# Nanobody variants against a HigA family antidote protein

The target is the addiction module antidote protein, HigA family, from Pseudomonadota.

Target sequence: MMNGNPLLAGLPPVHPGAILREDILPGVDLPKTEVARRLGVSRQTLYDLLDQKQPVTPQMALRLGRLFGNSAEFWANLQRDFDLRTLEVSMAAELAAIEPVAA

Starting nanobody, numbered sequentially along the chain: QVQLQESGGGLVQAGGSLRLSCAASGYTGKILLVGWYRQAPGKEREFVAAILFSRFTQYADSVKGRFTISRDNAKNTVYLQMNSLKPEDTAVYYCAALINRDGKERSYWGQGTQVTVSS

A model of the two together, with the target as the first chain:
């Protein structure tokens, strides 16, 4: 049995808001305003997440996990993987300028 | 005890098609992700395709347009339709799942099924 969640590390990066907008919300019979109310967040907070303008914070990961029956860890890990792999591309020149500590 | 059973592998000529199946059984909780990974001899295992939750699909660039992942919820089975196969698709294909049980995520892997594409 493999330790941790290697499957998430192997996926192409995807912002959690895309999964919420394209998979989860279309599968529930609730308007977005009611989803925001049940999550306990403002409508603007939800819209910003769906539009990928805001990350899934640990607090939001817990709310999403509770409402939709997924794990909070799954949401948080998706956001972490998205951020790291996106930044690796956008920061490539900056990272290349950092010299590794010699072994 | 969770079991992922792959089937559908085999030998096929280049340009041909195969459909892999992955049947999940023996689990409780909710499947968050089912995917296919492959490993050719002497190479690292690589991602092929996944379906997250009910319908969100992702594909490796090397297989886009040729492979299709789908799910039959009634049979609790995920399929990988592989068309226009090339010799470089030769590998052991593994089904894998991420399952939430009692608030904890666990990864499960099948035993693998061999796909060999002859030129």
């Amino acid at each position: 049995m493999m330790n941790g969640n290697p499957l998430l590390a192997g996926l192409p990066p995807v912002h959690p808001g895309a999964i919420l907008r394209e998979d989860i919300l279309p599968g529930v019979d609730l308007p977005k305003t009611e989803v925001a109310r049940r999550l306990g967040v403002s409508r603007q907070t939800l819209y910003d997440l769906l539009d990928q303008k805001q990350p899934v914070t640990p607090q939001m990961a817990l709310r999403l996990g509770r409402l939709f029956g997924n794990s909070a860890e799954f949401w948080a890990n998706l956001q972490r993987d998205f951020d790291l792999r996106t930044l690796e591309v956008s920061m490539a020149a900056e990272l290349a300028a950092i010299e590794p500590v010699a072994a | 005890q969770v079991q992922l059973q792959e089937s559908g592998g085999g030998l096929v000529q280049a340009g041909g098609s195969l459909r892999l199946s992955c049947a999940a059984s023996g689990y409780t909780g909710k499947i968050l992700l089912v995917g296919w990974y492959r490993q050719a001899p002497g190479k690292e295992r690589e991602f092929v395709a996944a379906i997250l939750f009910s319908r969100f699909t992702q594909y490796a660039d090397s297989v886009k347009g040729r492979f299709t992942i789908s799910r039959d919820n009634a049979k609790n089975t995920v399929y990988l339709q592989m068309n226009s196969l090339k010799p470089e698709d030769t590998a052991v294909y593994y089904c894998a799942a991420l399952i939430n049980r009692d608030g904890k995520e666990r990864s499960y892997w099948g035993q693998g099924t061999q796909v060999t594409v002859s030129s």

All structures and outcomes described here are computed predictions that have not been checked by measurement.

## CDR2 and the target loop around Pro12

The likely effect of S54A/Q58M on the starting design is stronger predicted binding. In CDR2, Ala54 gives up the serine's side-chain hydrogen bond to target Asp23 but keeps the backbone one. Gln58 touches only target Pro12, whereas Met58 also reaches Leu11 and Val14. A flexible, nonpolar side chain plausibly suits this hydrophobic patch, although the candidate does not separate the two mutations. Both are carried forward in the running best.

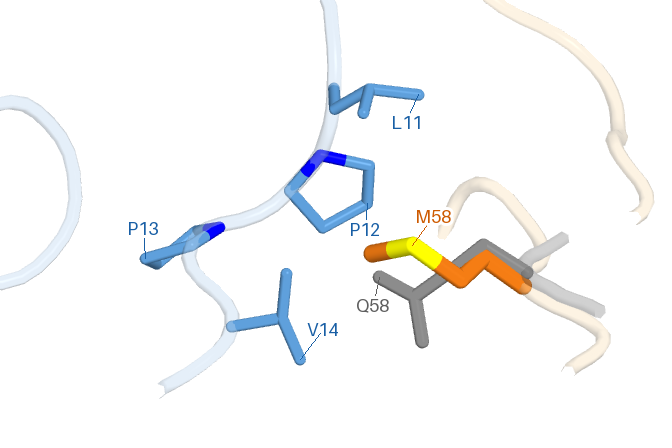
Q58M beside target Leu11, Pro12 and Val14, with the old side chain in gray, the new one in orange and target residues in blue. The close-ups each come from a single predicted structure, whose polar contacts are dashed; the text follows the consensus of the predictions, so the two can differ.

The Y59W candidate, built from the running best, is predicted to bind neither more nor less strongly. Either aromatic residue at this CDR2 position only grazes target Pro12, so the larger ring has little to offer. Binder Phe53 loses contact with target Trp75, and binder Glu105 loses its hydrogen bond to the target Phe74 backbone, at no evident cost. Tyr59 stays.

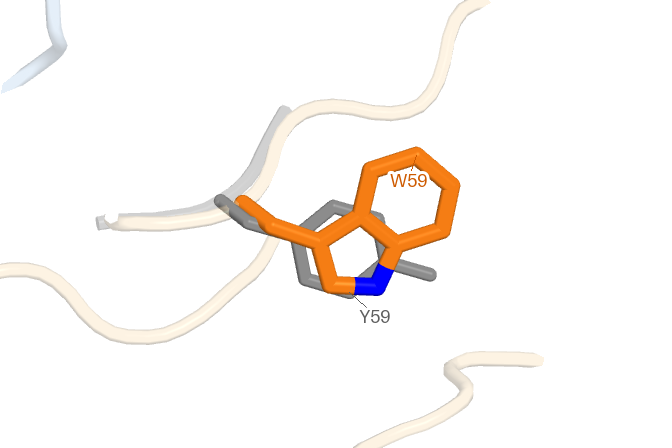
Y59W, with no target residue near enough to be drawn.

M58E appears in the model to impair binding. Glu58 still lies against target Pro12 and Val14 but no longer reaches Leu11, and binder Phe53 parts from target Trp75. That second loss is harmless in Y59W, so the likelier cause is a charged group on a nonpolar patch. Met58 is retained.

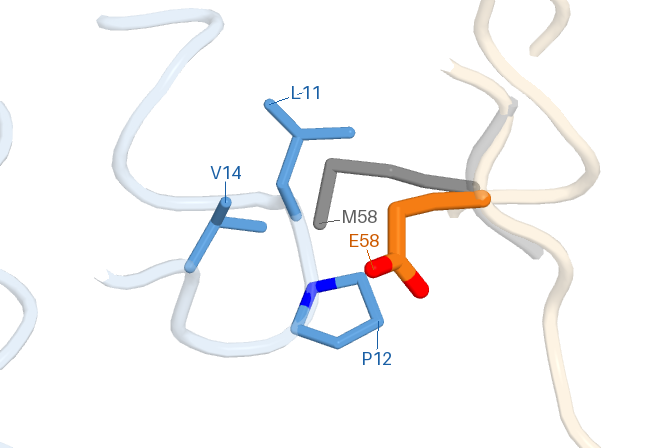
M58E beside target Leu11, Pro12 and Val14.

## CDR1 and the base of CDR3

For predicted binding, K30Y/S107I is very harmful. In the running best, CDR1 Lys30 hydrogen-bonds to the backbone of target Phe68, and CDR3 Ser107 rests against target Leu7. The candidate cannot be placed reliably on the target, so its contacts offer no explanation, and neither mutation can be blamed alone. Both are dropped.

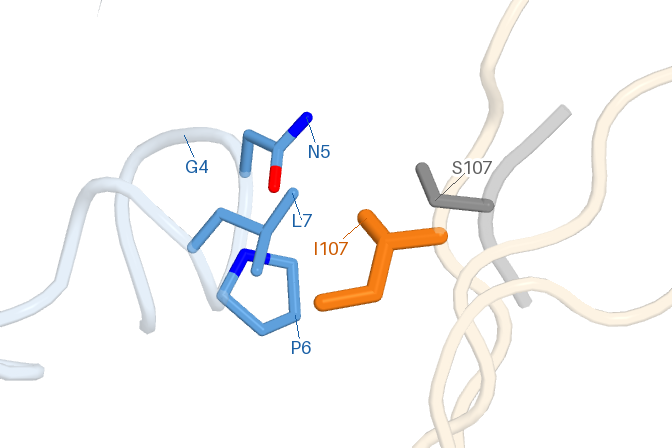
S107I with target Asn5, Pro6 and Leu7.

For K30T, the computed verdict on binding is neutral. The shorter Thr30 loses the hydrogen bond to target Phe68 and only brushes Gly69. In CDR3, Asn100 gains contact with target Ser71, while Glu105 shifts its packing from target Ser71 to Glu73. The lysine's hydrogen bond seems dispensable, or else these shifts offset its loss. The running best is unchanged.

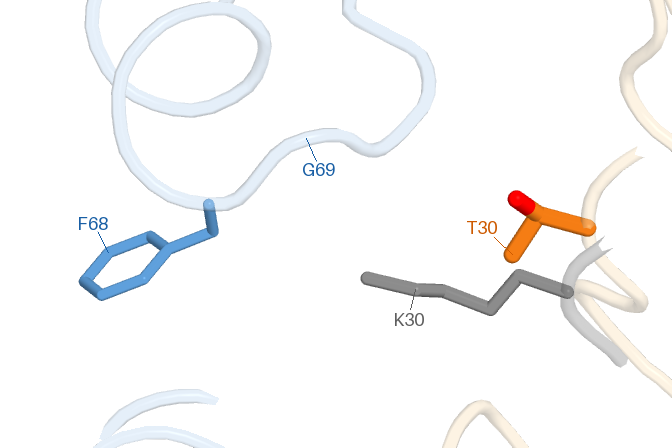
K30T near target Phe68 and Gly69.

With A96G, predicted binding holds steady. The methyl group of CDR3 Ala96 sits against target Leu7, and glycine leaves almost nothing of that contact. This small piece of packing apparently contributes little. Ala96 is kept.

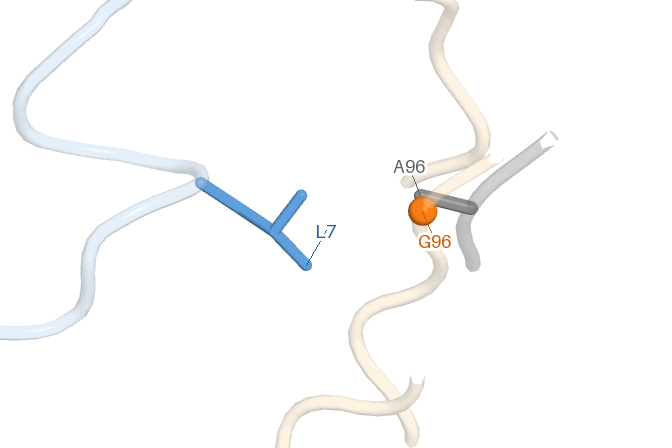
A96G next to target Leu7.

## CDR2 at target Asp23 and Pro12

The expected effect of A54E/I99V is that binding gets neither stronger nor weaker. Glu54 makes the same backbone hydrogen bond to target Asp23 as alanine, and CDR3 position 99 has no consistent target contact with either residue. Binder Lys30 and Asn100 gain contacts with target Asn70 and Ser71, respectively. Position 54 seems to act through its main chain, which would explain why even an acid is tolerated there. Neither mutation is adopted.

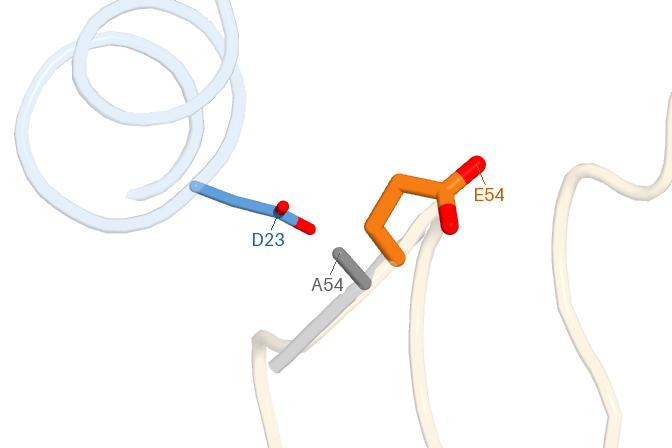
A54E beside target Asp23.

The A54T/M58Q candidate is predicted to be a weaker binder than the running best. Thr54 adds a side-chain hydrogen bond to target Asp23. Gln58 bonds to the backbone of target Pro12 but lacks the methionine's packing against Leu11, Pro12 and Val14. The mutations are not separated here, but the result agrees with M58E in suggesting that nonpolar coverage of this patch matters, apparently more than added hydrogen bonds. Ala54 and Met58 remain.

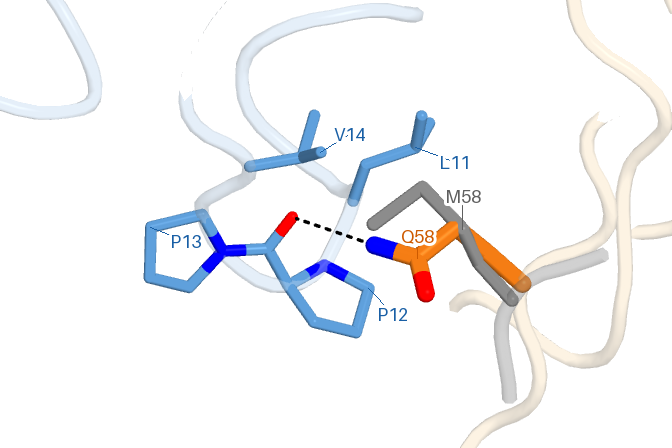
M58Q beside target Leu11, Pro12 and Val14.

## The hydrophobic stretch from target Leu7 to Val14

L33E appears to impair modelled binding severely. CDR1 Leu33 lies against target Leu11, and Glu33 touches both Leu7 and Leu11, placing a carboxylate among leucines that cannot replace the water it sheds. Binder Lys30, Leu32 and Phe53 also lose their respective contacts with target Phe68, Phe74 and Trp75. The poorly accommodated charge may therefore unsettle a wider area. The mutation is discarded.

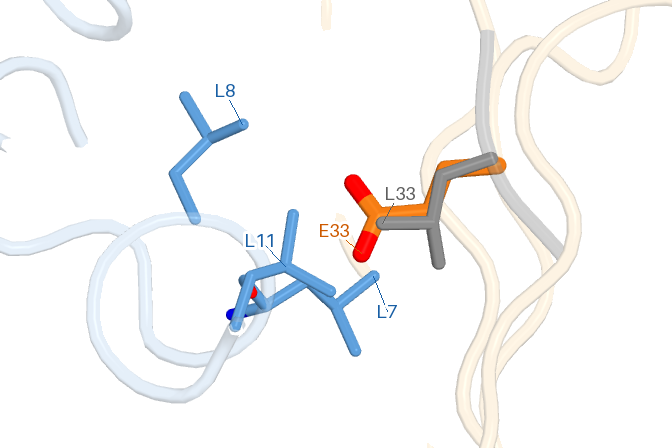
L33E among target Leu7, Leu8 and Leu11.

For binding to the target, L33P is predicted to be harmful. Pro33 meets target Leu7 and Phe74 instead of Leu11. Binder Leu32 loses its packing with target Phe74, as does framework Tyr37 with target Leu7, while binder Phe53 trades target Trp75 for Asp23. Proline carries no charge, which may be why it costs less than glutamate, but its short, rigid ring probably cannot fill the leucine's place. Leu33 stays.

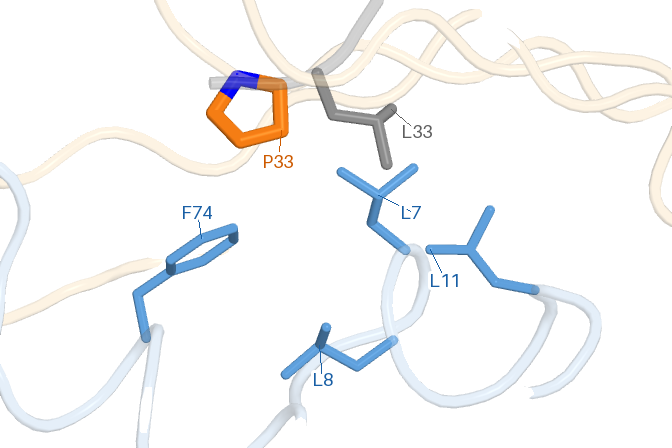
L33P with target Leu7, Leu8, Leu11 and Phe74.

For M58D, the predicted binding verdict is strongly unfavorable. Met58 covers target Leu11, Pro12 and Val14, but the aspartate candidate yields no dependable complex from which to read new contacts. By inference, aspartate brings the same unsuitable charge as glutamate, with even less hydrocarbon to lay on the patch. The running best keeps Met58.

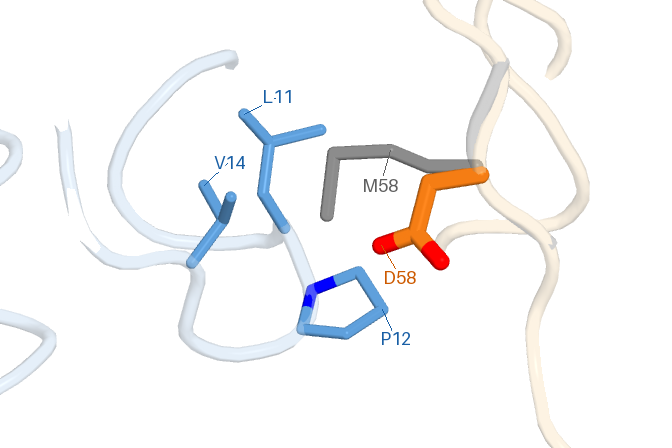
M58D laid onto the earlier design's pose, beside target Leu11, Pro12 and Val14.

## The surface around target Phe74

With E105D, predicted binding improves. CDR3 Glu105 lies against target Ser71 and Phe74 and hydrogen-bonds to Ser71 and the Phe74 backbone. Asp105 keeps only the bond to Ser71. Elsewhere, binder Leu32 gains contact with target Asn70, and binder Ser107 bonds to target Asn5. The residue's own contacts do not explain the gain, though the shorter acid may let neighboring residues settle more favorably. This candidate becomes the running best.

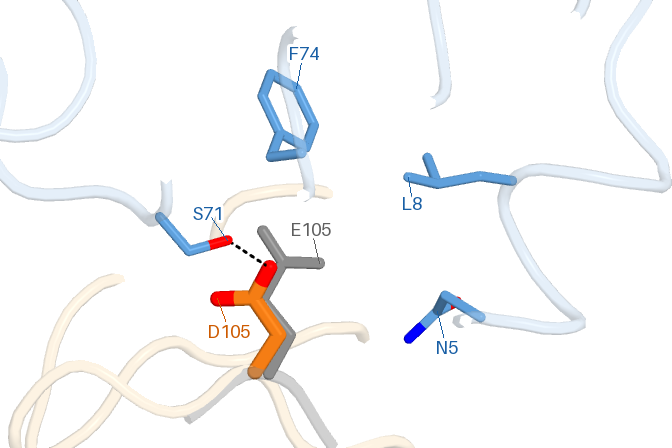
E105D with target Asn5, Leu8, Ser71 and Phe74.

The likely effect of L52F is that modelled binding gets stronger. In CDR2, Phe52 keeps the leucine's contacts with target Leu11 and Ile19 and extends to Phe74, suggesting that the ring fills this hydrophobic space more completely. Among other shifts, binder Phe53 gains packing against target Asp23 and the binder Asp105 backbone bonds to target Glu73, while binder Leu33 loses contact with target Leu11. L52F is carried forward.

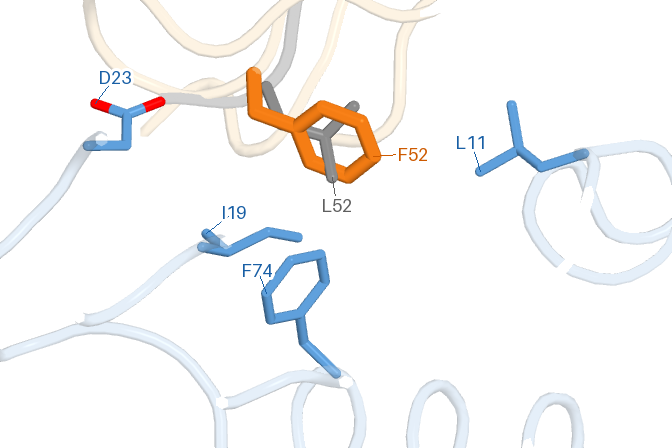
L52F among target Leu11, Ile19, Asp23 and Phe74.

Built from this running best, the K104H candidate is expected to bind about equally well. Lysine and histidine at this CDR3 position both make only glancing contact with target Glu73. Any attraction between the lysine and that acid thus seems to count for little. Lys104 is retained.

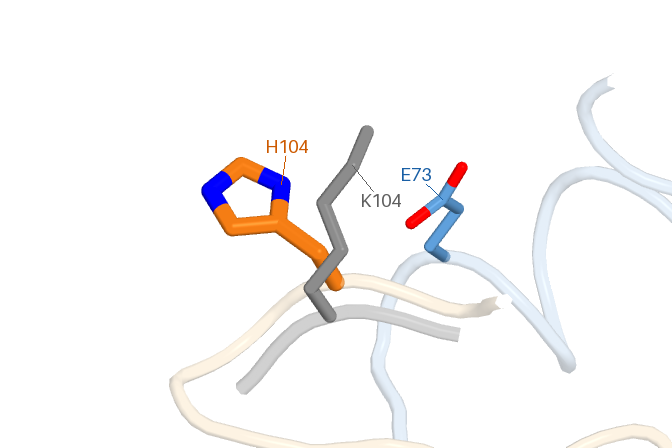
K104H near target Glu73.

## The target's N-terminal loop and neighboring helices

V34A appears to improve computed binding. Neither valine nor alanine at this CDR1 position makes lasting contact with the target, so the effect is presumably indirect. Framework Tyr37 moves its packing and hydrogen bond from target Leu7 to Ala9, binder Leu33 gains target Leu8, and framework Phe47 loses target Leu11. A smaller side chain may let this face of the nanobody seat differently against the loop. V34A joins the running best.

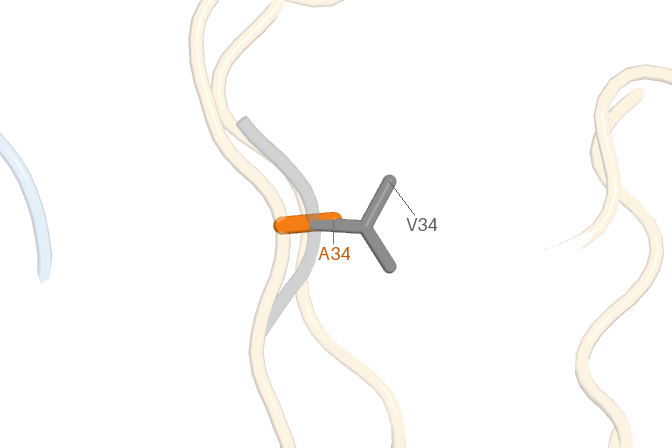
V34A, with no target residue close enough to show.

For predicted binding, D105E is detrimental. In the running best, Asp105 now hydrogen-bonds to target Ser71, to the Phe74 backbone and, through its own backbone, to Glu73. Glu105 exchanges the Ser71 and Glu73 bonds for bonds to target Asn5 and Asn77, and binder Tyr37 returns from target Ala9 to Leu7. Both acids lie near the negative charge of target Glu73, so length is the likelier difference, in agreement with E105D. Asp105 stays.

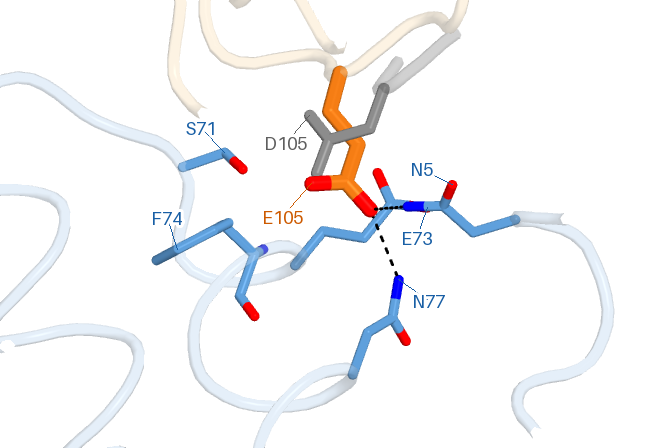
D105E with target Asn5, Ser71, Glu73, Phe74 and Asn77.

For F52W, the modelled verdict on binding is unfavorable. Phe52 at this stage contacts target Val14, Ile19 and Phe74, and tryptophan adds Leu11 and Leu78. However, binder Lys30 loses its bond to target Phe68, and binder Tyr37 again shifts from target Ala9 to Leu7. The larger ring touches more of the target but may be too bulky for the surrounding interface to keep its fit. Phe52 is kept.

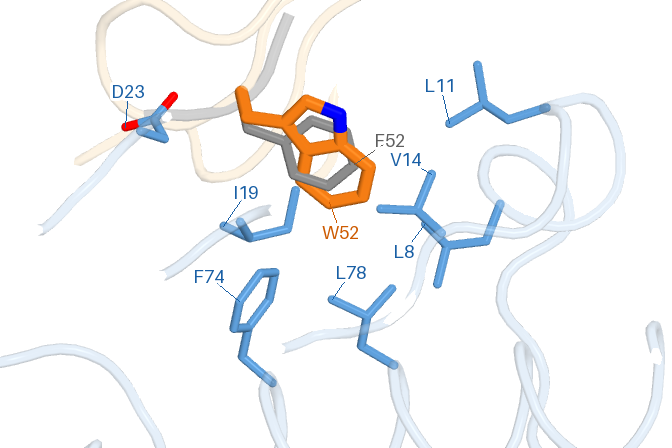
F52W among target Leu11, Val14, Ile19, Phe74 and Leu78.

With L32V/L98H, predicted binding weakens. CDR1 Leu32 and CDR3 Leu98 both press against target Phe74, and Leu98 also meets target Leu7. Val32 scarcely reaches Phe74, while His98 instead contacts and hydrogen-bonds to target Asn5. Binder Lys30 and Tyr37 change as they do in F52W. Reduced nonpolar packing around target Phe74 is a plausible cause, although each mutation's share is unknown. Neither is adopted.

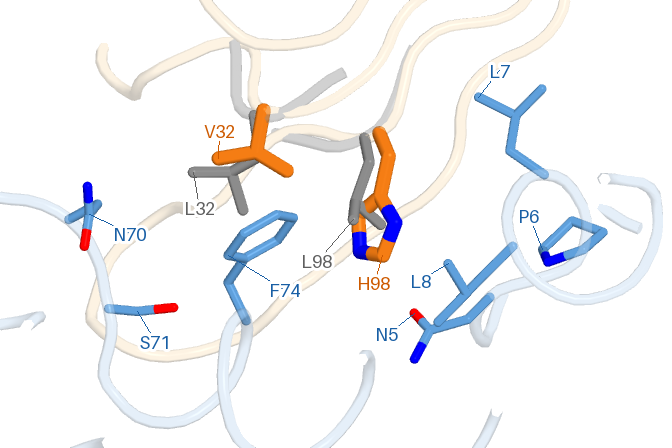
L32V/L98H with target Asn5, Leu7, Asn70 and Phe74.

The expected effect of F52I/D105E is much weaker binding. Ile52 keeps target Ile19 and Phe74 but loses Val14, and Glu105 again bonds to target Asn5 and Asn77 instead of Ser71. Binder Lys30 and Phe53 lose their hydrogen bonds to target Phe68 and Asp23, and binder Arg55 parts from target Pro26. Because D105E alone costs less, F52I probably adds to the loss, perhaps because a branched side chain fills the space less well than a flat ring. Both are dropped.

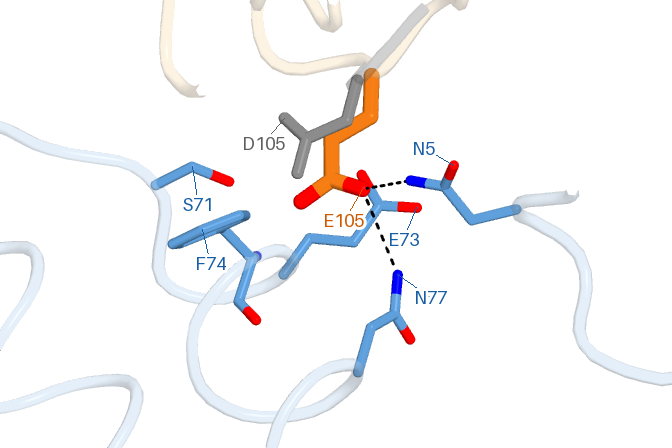
D105E beside target Asn5, Ser71, Glu73, Phe74 and Asn77.

## The interface as a whole

The best design overall carries V34A/L52F/S54A/Q58M/E105D. It is predicted to bind far better than the start, and its interface is modelled with confidence.

Its sequence: QVQLQESGGGLVQAGGSLRLSCAASGYTGKILLAGWYRQAPGKEREFVAAIFFARFTMYADSVKGRFTISRDNAKNTVYLQMNSLKPEDTAVYYCAALINRDGKDRSYWGQGTQVTVSS

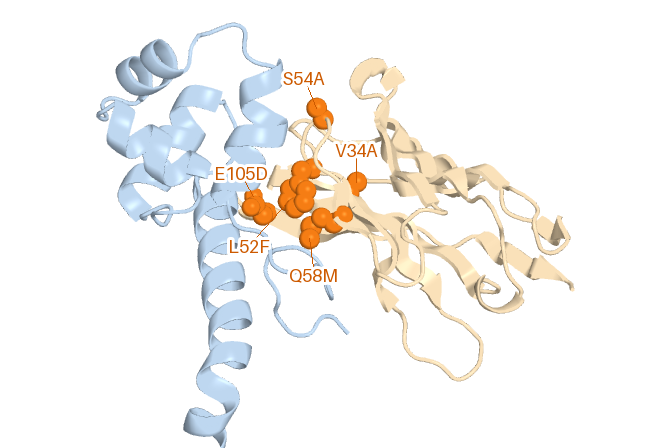
The whole final complex, with the target in pale blue, the binder in pale orange and side chains that differ from the start as orange spheres.

The predictions favor a binder that covers the target's nonpolar surface with hydrophobic side chains of matching size. These are methionine at 58 over target Pro12 and Val14, leucine at 33 against target Leu8 and Leu11, and phenylalanine at 52 between target Val14, Ile19 and Phe74. Leucines at 32 and 98, tested only together, are favored beside target Phe74. Binder Tyr37, Phe47, Phe53 and Phe56 supply further aromatic packing, although no candidate varies them.

Polar contacts center on target Asp23, which hydrogen-bonds to the backbone of binder residues 53 to 56 and forms a salt bridge with binder Arg55. Near target Ser71, the predictions prefer aspartate to the longer glutamate at binder position 105. They also prefer alanine to valine at position 34, which has no direct contact. Binder positions 54, 59, 96, 99 and 104 tolerate at least some change, as does position 30 with threonine.

The predictions disfavor acidic residues at binder positions 33 and 58, proline at 33, and tryptophan or probably isoleucine at 52. In the candidates that trade hydrophobic packing for new hydrogen bonds at position 58 or 98, predicted binding is weaker.